# Side-chain preferences at the interface of a minibinder and a bacterial DUF6984 protein

## The starting design and its pose

The starting design was a helical minibinder of 81 residues, modelled with its first and third helices lying against a bacterial DUF6984 domain-containing protein. All structures and binding effects described here were predicted by computation, and none was measured.

Target sequence: MEFNKRPLTDDEANLLKILLANKKPQYAQLQTYFSDSVITLDDGGMGSFLFFNEKNEEDNLKIIPISEYQFNDKDDVPVLATLYSYSDGRLYELDIWKVDFSPLLTYPNKK

Starting binder sequence: GKSKRQLQLLAKLLEIARLVRSVMLEKLESKEYSLKEIMEILKKVILKEAKESSDEIKQKLIDYFNKDARRRYKIRFPGAQ

Here is the predicted structure of the unmutated complex.
């Protein structure tokens, strides 16, 4: 079955870079890897996506939150970005949650 | 723009969301719970932690995390209901 795969946008790649540079201390030594292809989640326009994984079936690997980054959207509403990986470092999801559930208006524009 | 009180309430919702997501992932990893059971557990956590929030906000949290749990459950257990 084919998924609607796409490359990361520049804004998404920048956010991922921020998250990977700021992994939680217990995961600082975790070596990460990921496909350049992602799948957008239908989350009401907040911008969450899954990393495409060819072997996405029935491994007993844990999914762990390896990094978080909090920023304020253009409308001053807090946003939490959370990077999840499998326990072996393979990236699983970049989750974006805006606390009032409205669509994300802008990505952080710091490196 | 939002008042200081409004921003503080939104920051509290962020903390609640982190807890709910952590509980959800723990229950998914355990493989001990059906989707319905996970959703009921999350609802109880939301109602407890967000008891000072309006009923509207509580329901939005429940609806959001039910949708999120269903999405993650389907990915983890693709042959299940």
């Amino acid at each position: 079955m084919e998924f609607n795969k796409r490359p990361l946008t520049d804004d998404e790649a920048n956010l991922l870079k921020i998250l990977l540079a700021n992994k939680k201390p217990q995961y600082a030594q975790l070596q990460t890897y990921f496909s350049d292809s992602v799948i957008t989640l239908d989350d009401g326009g907040m911008g969450s996506f899954l990393f495409f994984n060819e072997k996405n079936e029935e491994d007993n690997l844990k999914i762990i939150p390896i990094s978080e980054y909090q920023f304020n959207d253009k409308d001053d509403v807090p946003v939490l970005a959370t990077l999840y990986s499998y326990s072996d470092g393979r990236l699983y999801e970049l989750d974006i949650w805006k606390v009032d559930f409205s669509p994300l208006l802008t990505y952080p524009n710091k490196k | 723009g939002k008042s200081k009180r409004q921003l503080q309430l939104l920051a509290k919702l962020l903390e609640i969301a982190r807890l709910v997501r952590s509980v959800m992932l723990e229950k998914l990893e355990s493989k001990e719970y059906s989707l319905k059971e996970i959703m009921e557990i999350l609802k109880k956590v939301i109602l407890k932690e967000a008891k000072e929030s309006s009923d509207e906000i509580k329901q939005k949290l429940i609806d959001y995390f039910n949708k999120d749990a269903r999405r993650r459950y389907k990915i983890r257990f693709p042959g299940a209901q």

On helix 1, binder Leu10, Leu14 and Ala17 covered a largely nonpolar patch that included target Pro78, Leu80, Trp97 and Val99, while binder Arg18 and Arg21 formed salt bridges with target Glu68 and Asp95, respectively. On helix 3, binder Lys60, Leu61 and Tyr64 gathered around target Phe101, and binder Arg72 paired with target Glu93 and Asp95. Each mutant was built from, and compared with, the best design up to that point, here called the parent.

## The flanks of the interface

The L25F swap was predicted to be neutral for binding. Binder Leu25, in the later part of helix 1, had rested against target Tyr84, whereas the phenylalanine found no lasting partner. Binder Leu13 meanwhile settled against target Val99. The leucine contact was apparently either minor or compensated, and the starting design remained the parent.

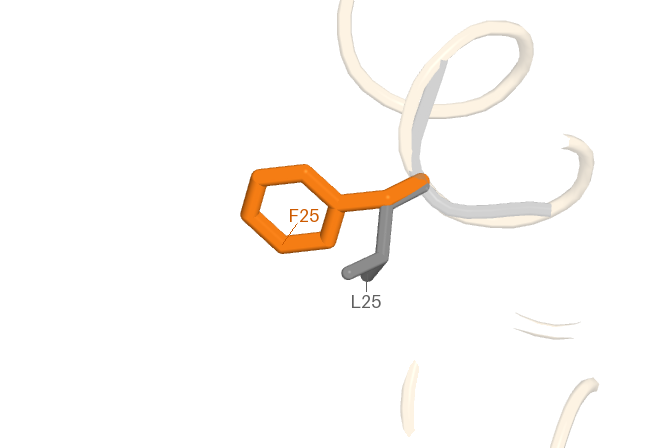
The L25F site, with the old binder laid onto the new pose, the old side chain in gray and the new in orange; target residues, blue in the close-ups, are too distant to be drawn here. The close-ups each come from a single predicted structure, whose polar contacts are dashed; the text follows the consensus of the predictions, so the two can differ.

For the L61E mutant, computed binding was on par with that of the parent. Binder Leu61 on helix 3 lay against target Phe101, and the glutamate did the same. Its methylene groups may have supplied enough nonpolar surface to stand in for leucine beside this loop residue. The swap was not kept.

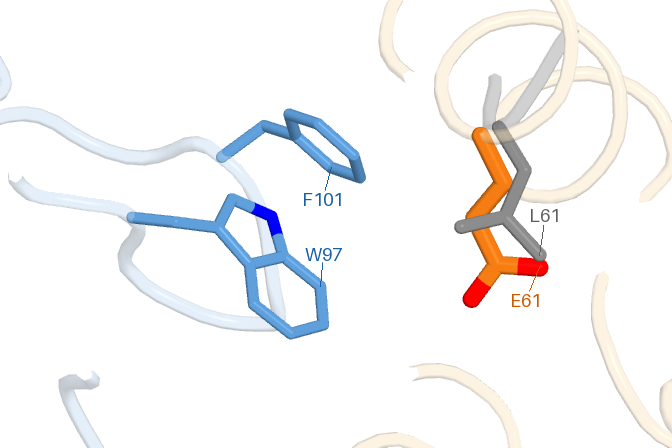
The L61E swap beside target Trp97 and Phe101.

Put simply, K31E left the binder holding the target just as before in the prediction. Binder Lys31, in the loop after helix 1, had donated a hydrogen bond to target Asn60, while the glutamate made no persistent contact. Hydrogen bonds at a rim compete with water and often contribute little, which may explain the tolerance. The parent was unchanged.

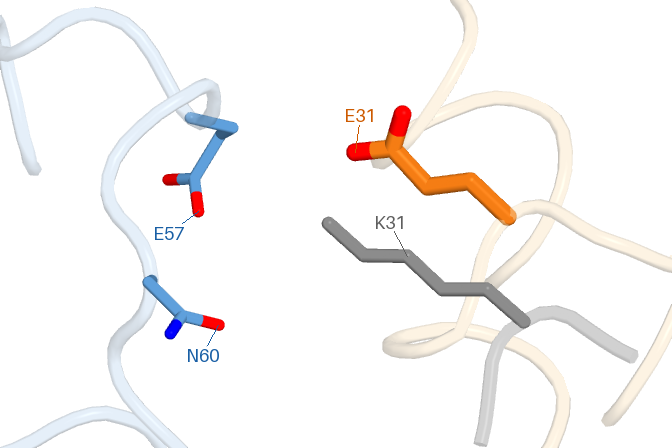
The K31E swap, shown with target Glu57 and Asn60.

The K67Y mutant was modelled to be as good a binder as the parent. On helix 3, binder Lys67 had hydrogen-bonded to the backbone of target Asp42, but the tyrosine only grazed target Leu41. Elsewhere, binder Leu10 picked up contact with target Val77. This hydrogen bond also seemed dispensable, although with nothing gained overall the lysine stayed.

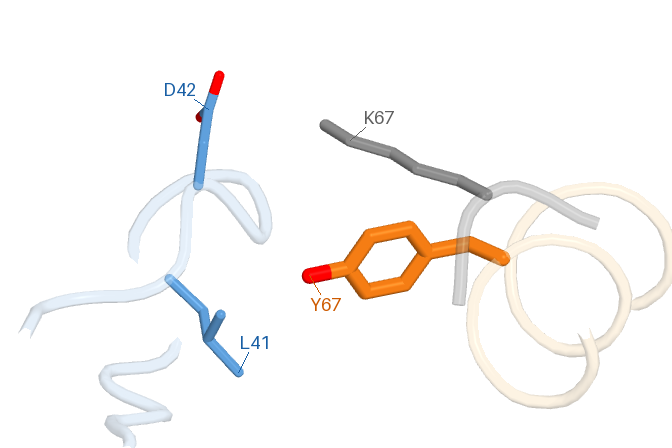
The K67Y swap near target Leu41 and Asp42.

The L13Y swap had no appreciable effect on predicted binding. Binder Leu13 on helix 1 had only brushed target Trp97 and Val99, and the larger tyrosine reached far enough to lean on the tryptophan. Added aromatic contact from this position evidently brought no net benefit, and leucine was retained.

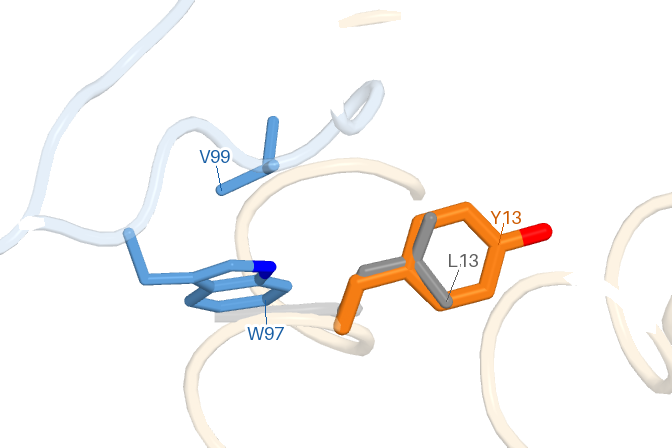
The L13Y swap with target Trp97 and Val99.

When the K31R mutant was assessed, its expected binding matched the parent's. Arginine preserved the positive charge in the binder loop, but it lost the hydrogen bond to target Asn60 and made only glancing contact with target Glu58. Since lysine, glutamate and arginine all fared alike, charge at this position appeared unimportant. The swap was set aside.

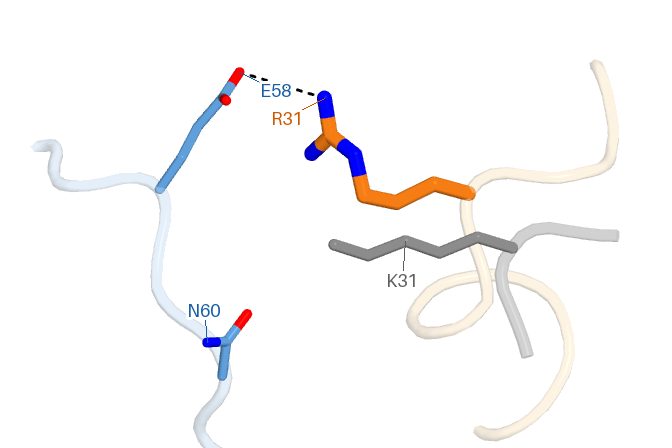
The K31R swap near target Glu58 and Asn60.

## Helix 2 and the middle of helix 3

In short, the binder was predicted to grip the target no differently with M39E. Binder position 39 lay on helix 2, and neither methionine nor glutamate had any sustained contact with the target. A neutral result was consistent with a site away from the binding face, and the parent kept its methionine.

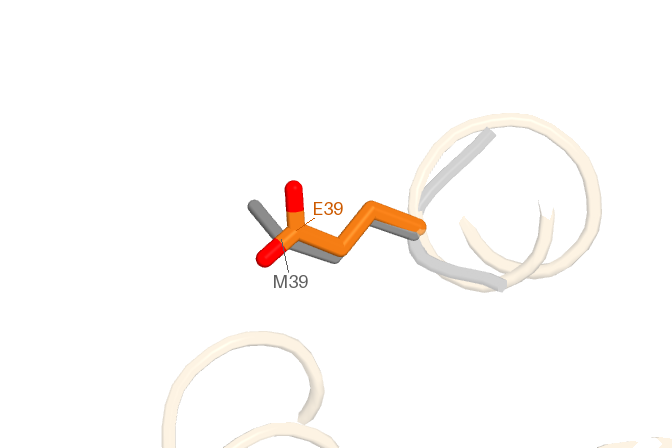
The M39E swap, with no target residue near enough to be drawn.

By computation, the Y64F mutant bound the target as well as the parent did. Binder Tyr64 nestled against target Met46, Trp97 and Phe101, and phenylalanine kept the same neighbours. The two side chains differ only by a hydroxyl group, so the ring probably provided what mattered here. The starting design continued as the parent.

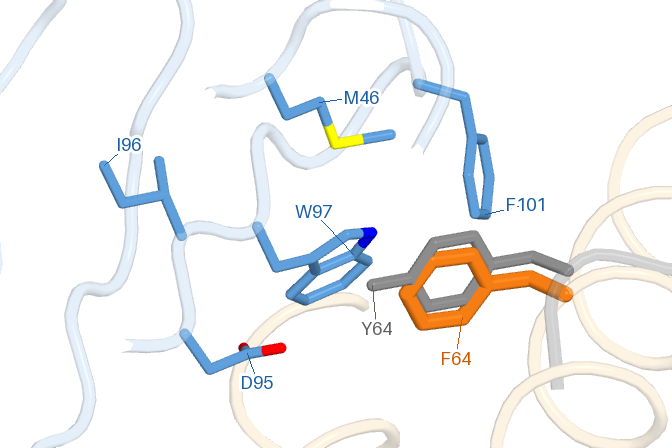
The Y64F swap among target Met46, Asp95, Ile96, Trp97 and Phe101.

## Along the binding face of helix 1

The L10E swap helped predicted binding greatly. Binder Leu10 had lain against target Pro78 and Val99, and the glutamate maintained both contacts, presumably through the nonpolar stem of its side chain. The visible difference arose near the binder's N terminus, where Lys2 now lay against target Asp76 and hydrogen-bonded to its backbone.

The glutamate may have favored this placement of the terminal loop, or eased repulsion within a lysine-rich stretch of the binder. It formed no salt bridge with the target, however, and its own contacts did not explain so large a gain. The L10E mutant became the parent.

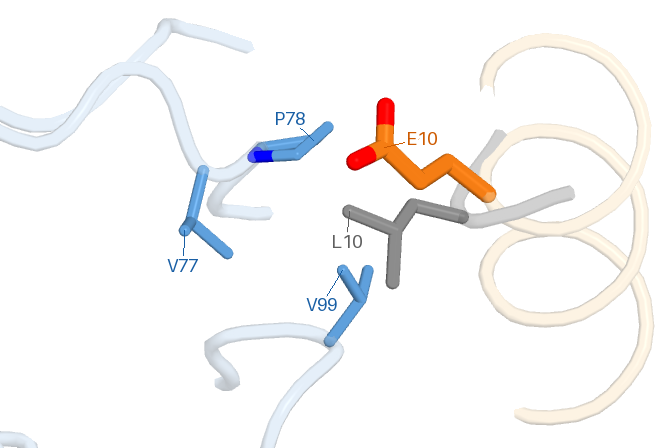
The L10E swap beside target Val77, Pro78 and Val99.

For the E29L mutant, modelled binding was level with that of the new parent. At the far end of helix 1, binder Glu29 had touched target Ile63, and the leucine lay against both target Lys62 and Ile63. Trading a charge for somewhat broader nonpolar contact seemed to matter little at this edge, and the swap was not carried forward.

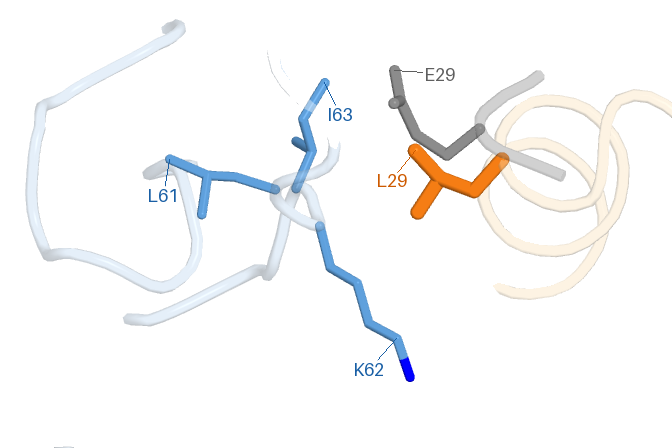
The E29L swap with target Leu61, Lys62 and Ile63.

Put simply, R21L loosened the binder's predicted hold on the target. In the parent, binder Arg21 lay against target Asp95 and formed a salt bridge with it. The shorter, uncharged leucine lost that pairing and scarcely reached target Tyr84. The target strands here carry several acidic side chains, which a long, positively charged residue probably suited better than a compact hydrocarbon. Arginine was retained.

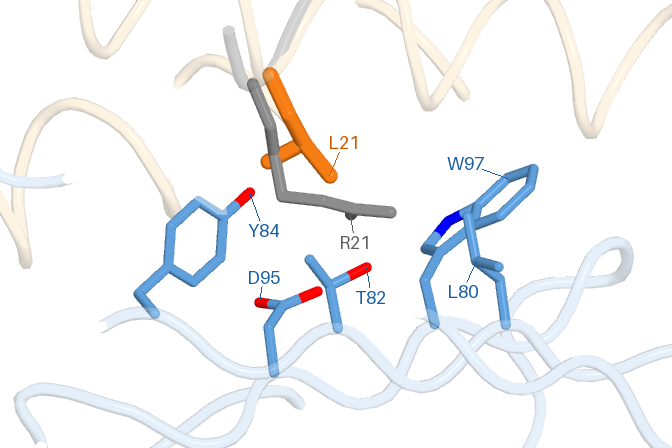
The R21L swap, shown with target Leu80, Thr82, Tyr84, Asp95 and Trp97.

The A17H mutant was predicted to be a far better binder than the parent. The methyl group of binder Ala17 had touched only target Trp97, whereas the histidine reached target Leu80 as well. On helix 3, binder Lys67 also recovered the hydrogen bond to the backbone of target Asp42 that it had made in the starting pose.

Alanine had probably left space unfilled over the target strands. A flat imidazole ring can occupy such a space between aliphatic and aromatic neighbours while remaining compatible with polar groups nearby. A17H was carried forward alongside L10E.

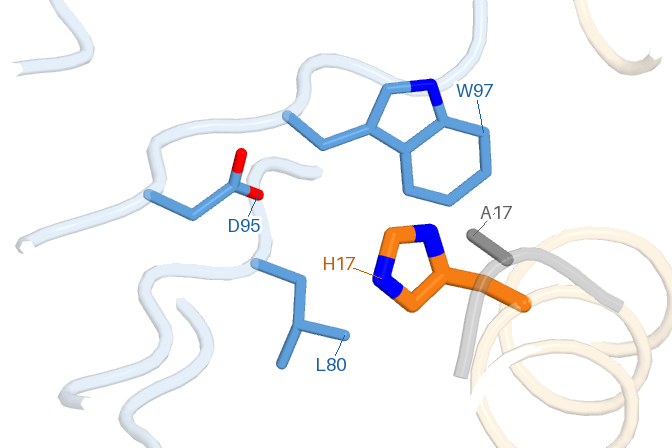
The A17H swap beside target Leu80, Asp95 and Trp97.

The R21H swap hurt computed binding. In the updated parent, binder Arg21 formed a salt bridge with target Glu68, hydrogen-bonded to target Thr82 and rested on target Tyr84, despite the nearby positive charge of target Lys24. Histidine contacted target Pro65 and Tyr84 and hydrogen-bonded to the latter, but made no salt bridge. Elsewhere, binder Arg18 lost contact with target Leu80, and target Asp95 gained both a salt bridge with binder Arg71 and a like-charged neighbour in binder Asp68.

Leucine and histidine thus failed to replace arginine in a similar way. Although its acidic partner differed between models, its reach and positive charge were the likeliest common explanation. The parent was unchanged.

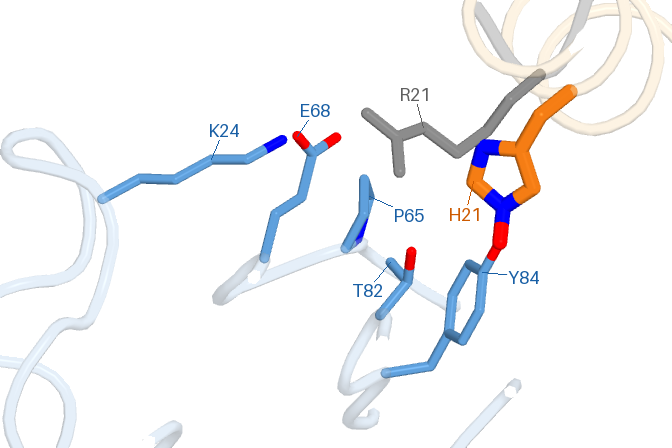
The R21H swap among target Lys24, Pro65, Glu68, Thr82 and Tyr84.

When the L14W mutant was assessed, its predicted binding was far weaker than the parent's. Binder Leu14 sat amid target Gln70, Leu80, Trp97 and Val99. Tryptophan kept these neighbours and added target Pro78, and binder Arg21 gained a salt bridge with target Glu93. However, binder Lys2 no longer lay against target Asp76, binder Arg18 withdrew from target Leu80, and binder Lys67 lost its hydrogen bond to target Asp42.

Such scattered losses suggested that the indole was too bulky for a site that leucine already filled, and that it altered the seating of the whole binder. Leucine was kept.

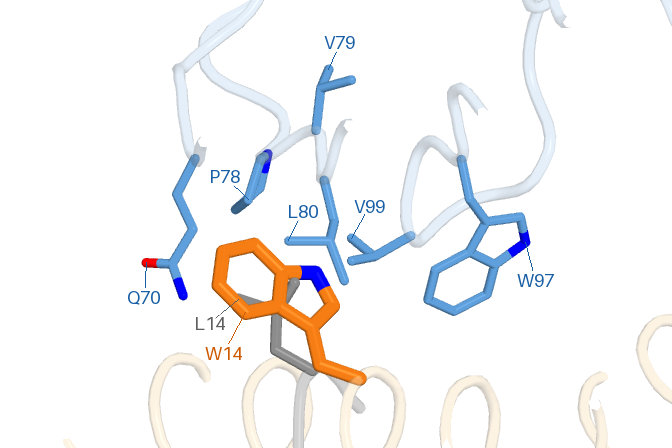
The L14W swap with target Gln70, Pro78, Val79, Leu80, Trp97 and Val99.

## The C-terminal part of helix 3

In short, R72F left the binder's expected grip on the target as it was. Binder Arg72 had rested on target Tyr84 and formed a salt bridge with target Glu93, while phenylalanine lay against target Ile63 and Tyr92. Binder Arg21 took over the pairing with target Glu93, and binder His17 gained a hydrogen bond to target Asp95. These adjustments and the new nonpolar contacts may have offset the loss of the arginine. The swap was not adopted.

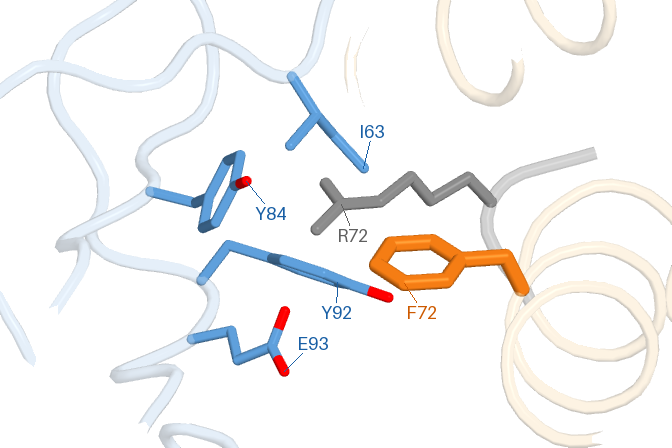
The R72F swap near target Ile63, Tyr84, Tyr92 and Glu93.

The R76Y mutant was modelled to be a better binder than the parent. Binder Arg76 had only skimmed target Asp59, Asn60 and Leu61. The tyrosine settled against target Lys62 and hydrogen-bonded to the backbone of target Ile63, while binder Ile57 gained contact with target Asp100. A ring can lie along the hydrocarbon part of a lysine while its hydroxyl meets a backbone group, so tyrosine probably anchored this edge more firmly than the flexible arginine had. The swap was retained.

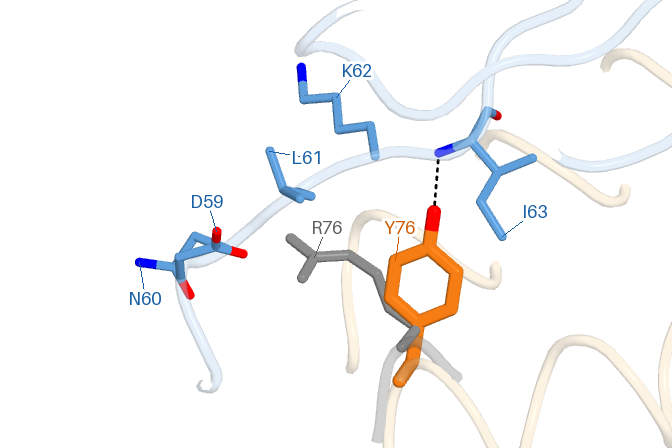
The R76Y swap alongside the target segment from Asp59 to Ile63.

## The interface as a whole

The best design overall combined L10E, A17H and R76Y. It was predicted to bind far better than the starting design, and its interface was modelled with confidence.

Final binder sequence: GKSKRQLQLEAKLLEIHRLVRSVMLEKLESKEYSLKEIMEILKKVILKEAKESSDEIKQKLIDYFNKDARRRYKIYFPGAQ

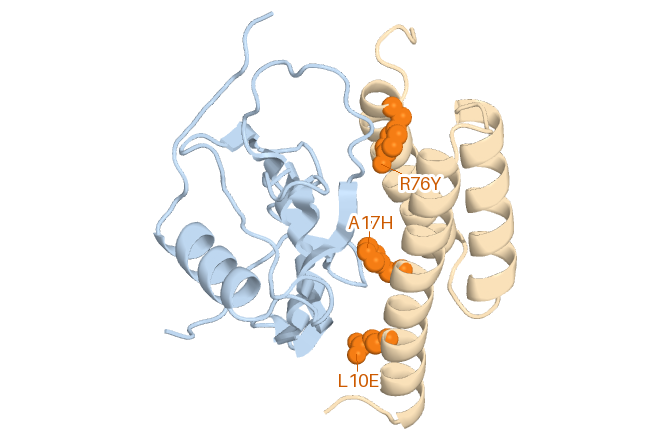
The whole final complex, with the target in pale blue, the binder in pale orange and the side chains that differ from the start as orange spheres.

On helix 1, the predictions favored closely matched side-chain sizes over target Leu80, Trp97 and Val99: a medium aliphatic residue at binder position 14, as in leucine, and a histidine ring in preference to alanine at position 17. They also favored glutamate over leucine at binder position 10, and arginine at position 21, within reach of the target's acidic strands. On helix 3, they favored tyrosine at binder position 76, beside target Lys62 and Ile63, and accepted either tyrosine or phenylalanine at position 64, against target Trp97 and Phe101.

Binder positions 13, 25, 29, 31, 39, 61, 67 and 72 tolerated the replacements tried, without benefit. The changes that the predictions argued against were a bulky tryptophan at binder position 14 and a shorter side chain lacking a firm positive charge at position 21.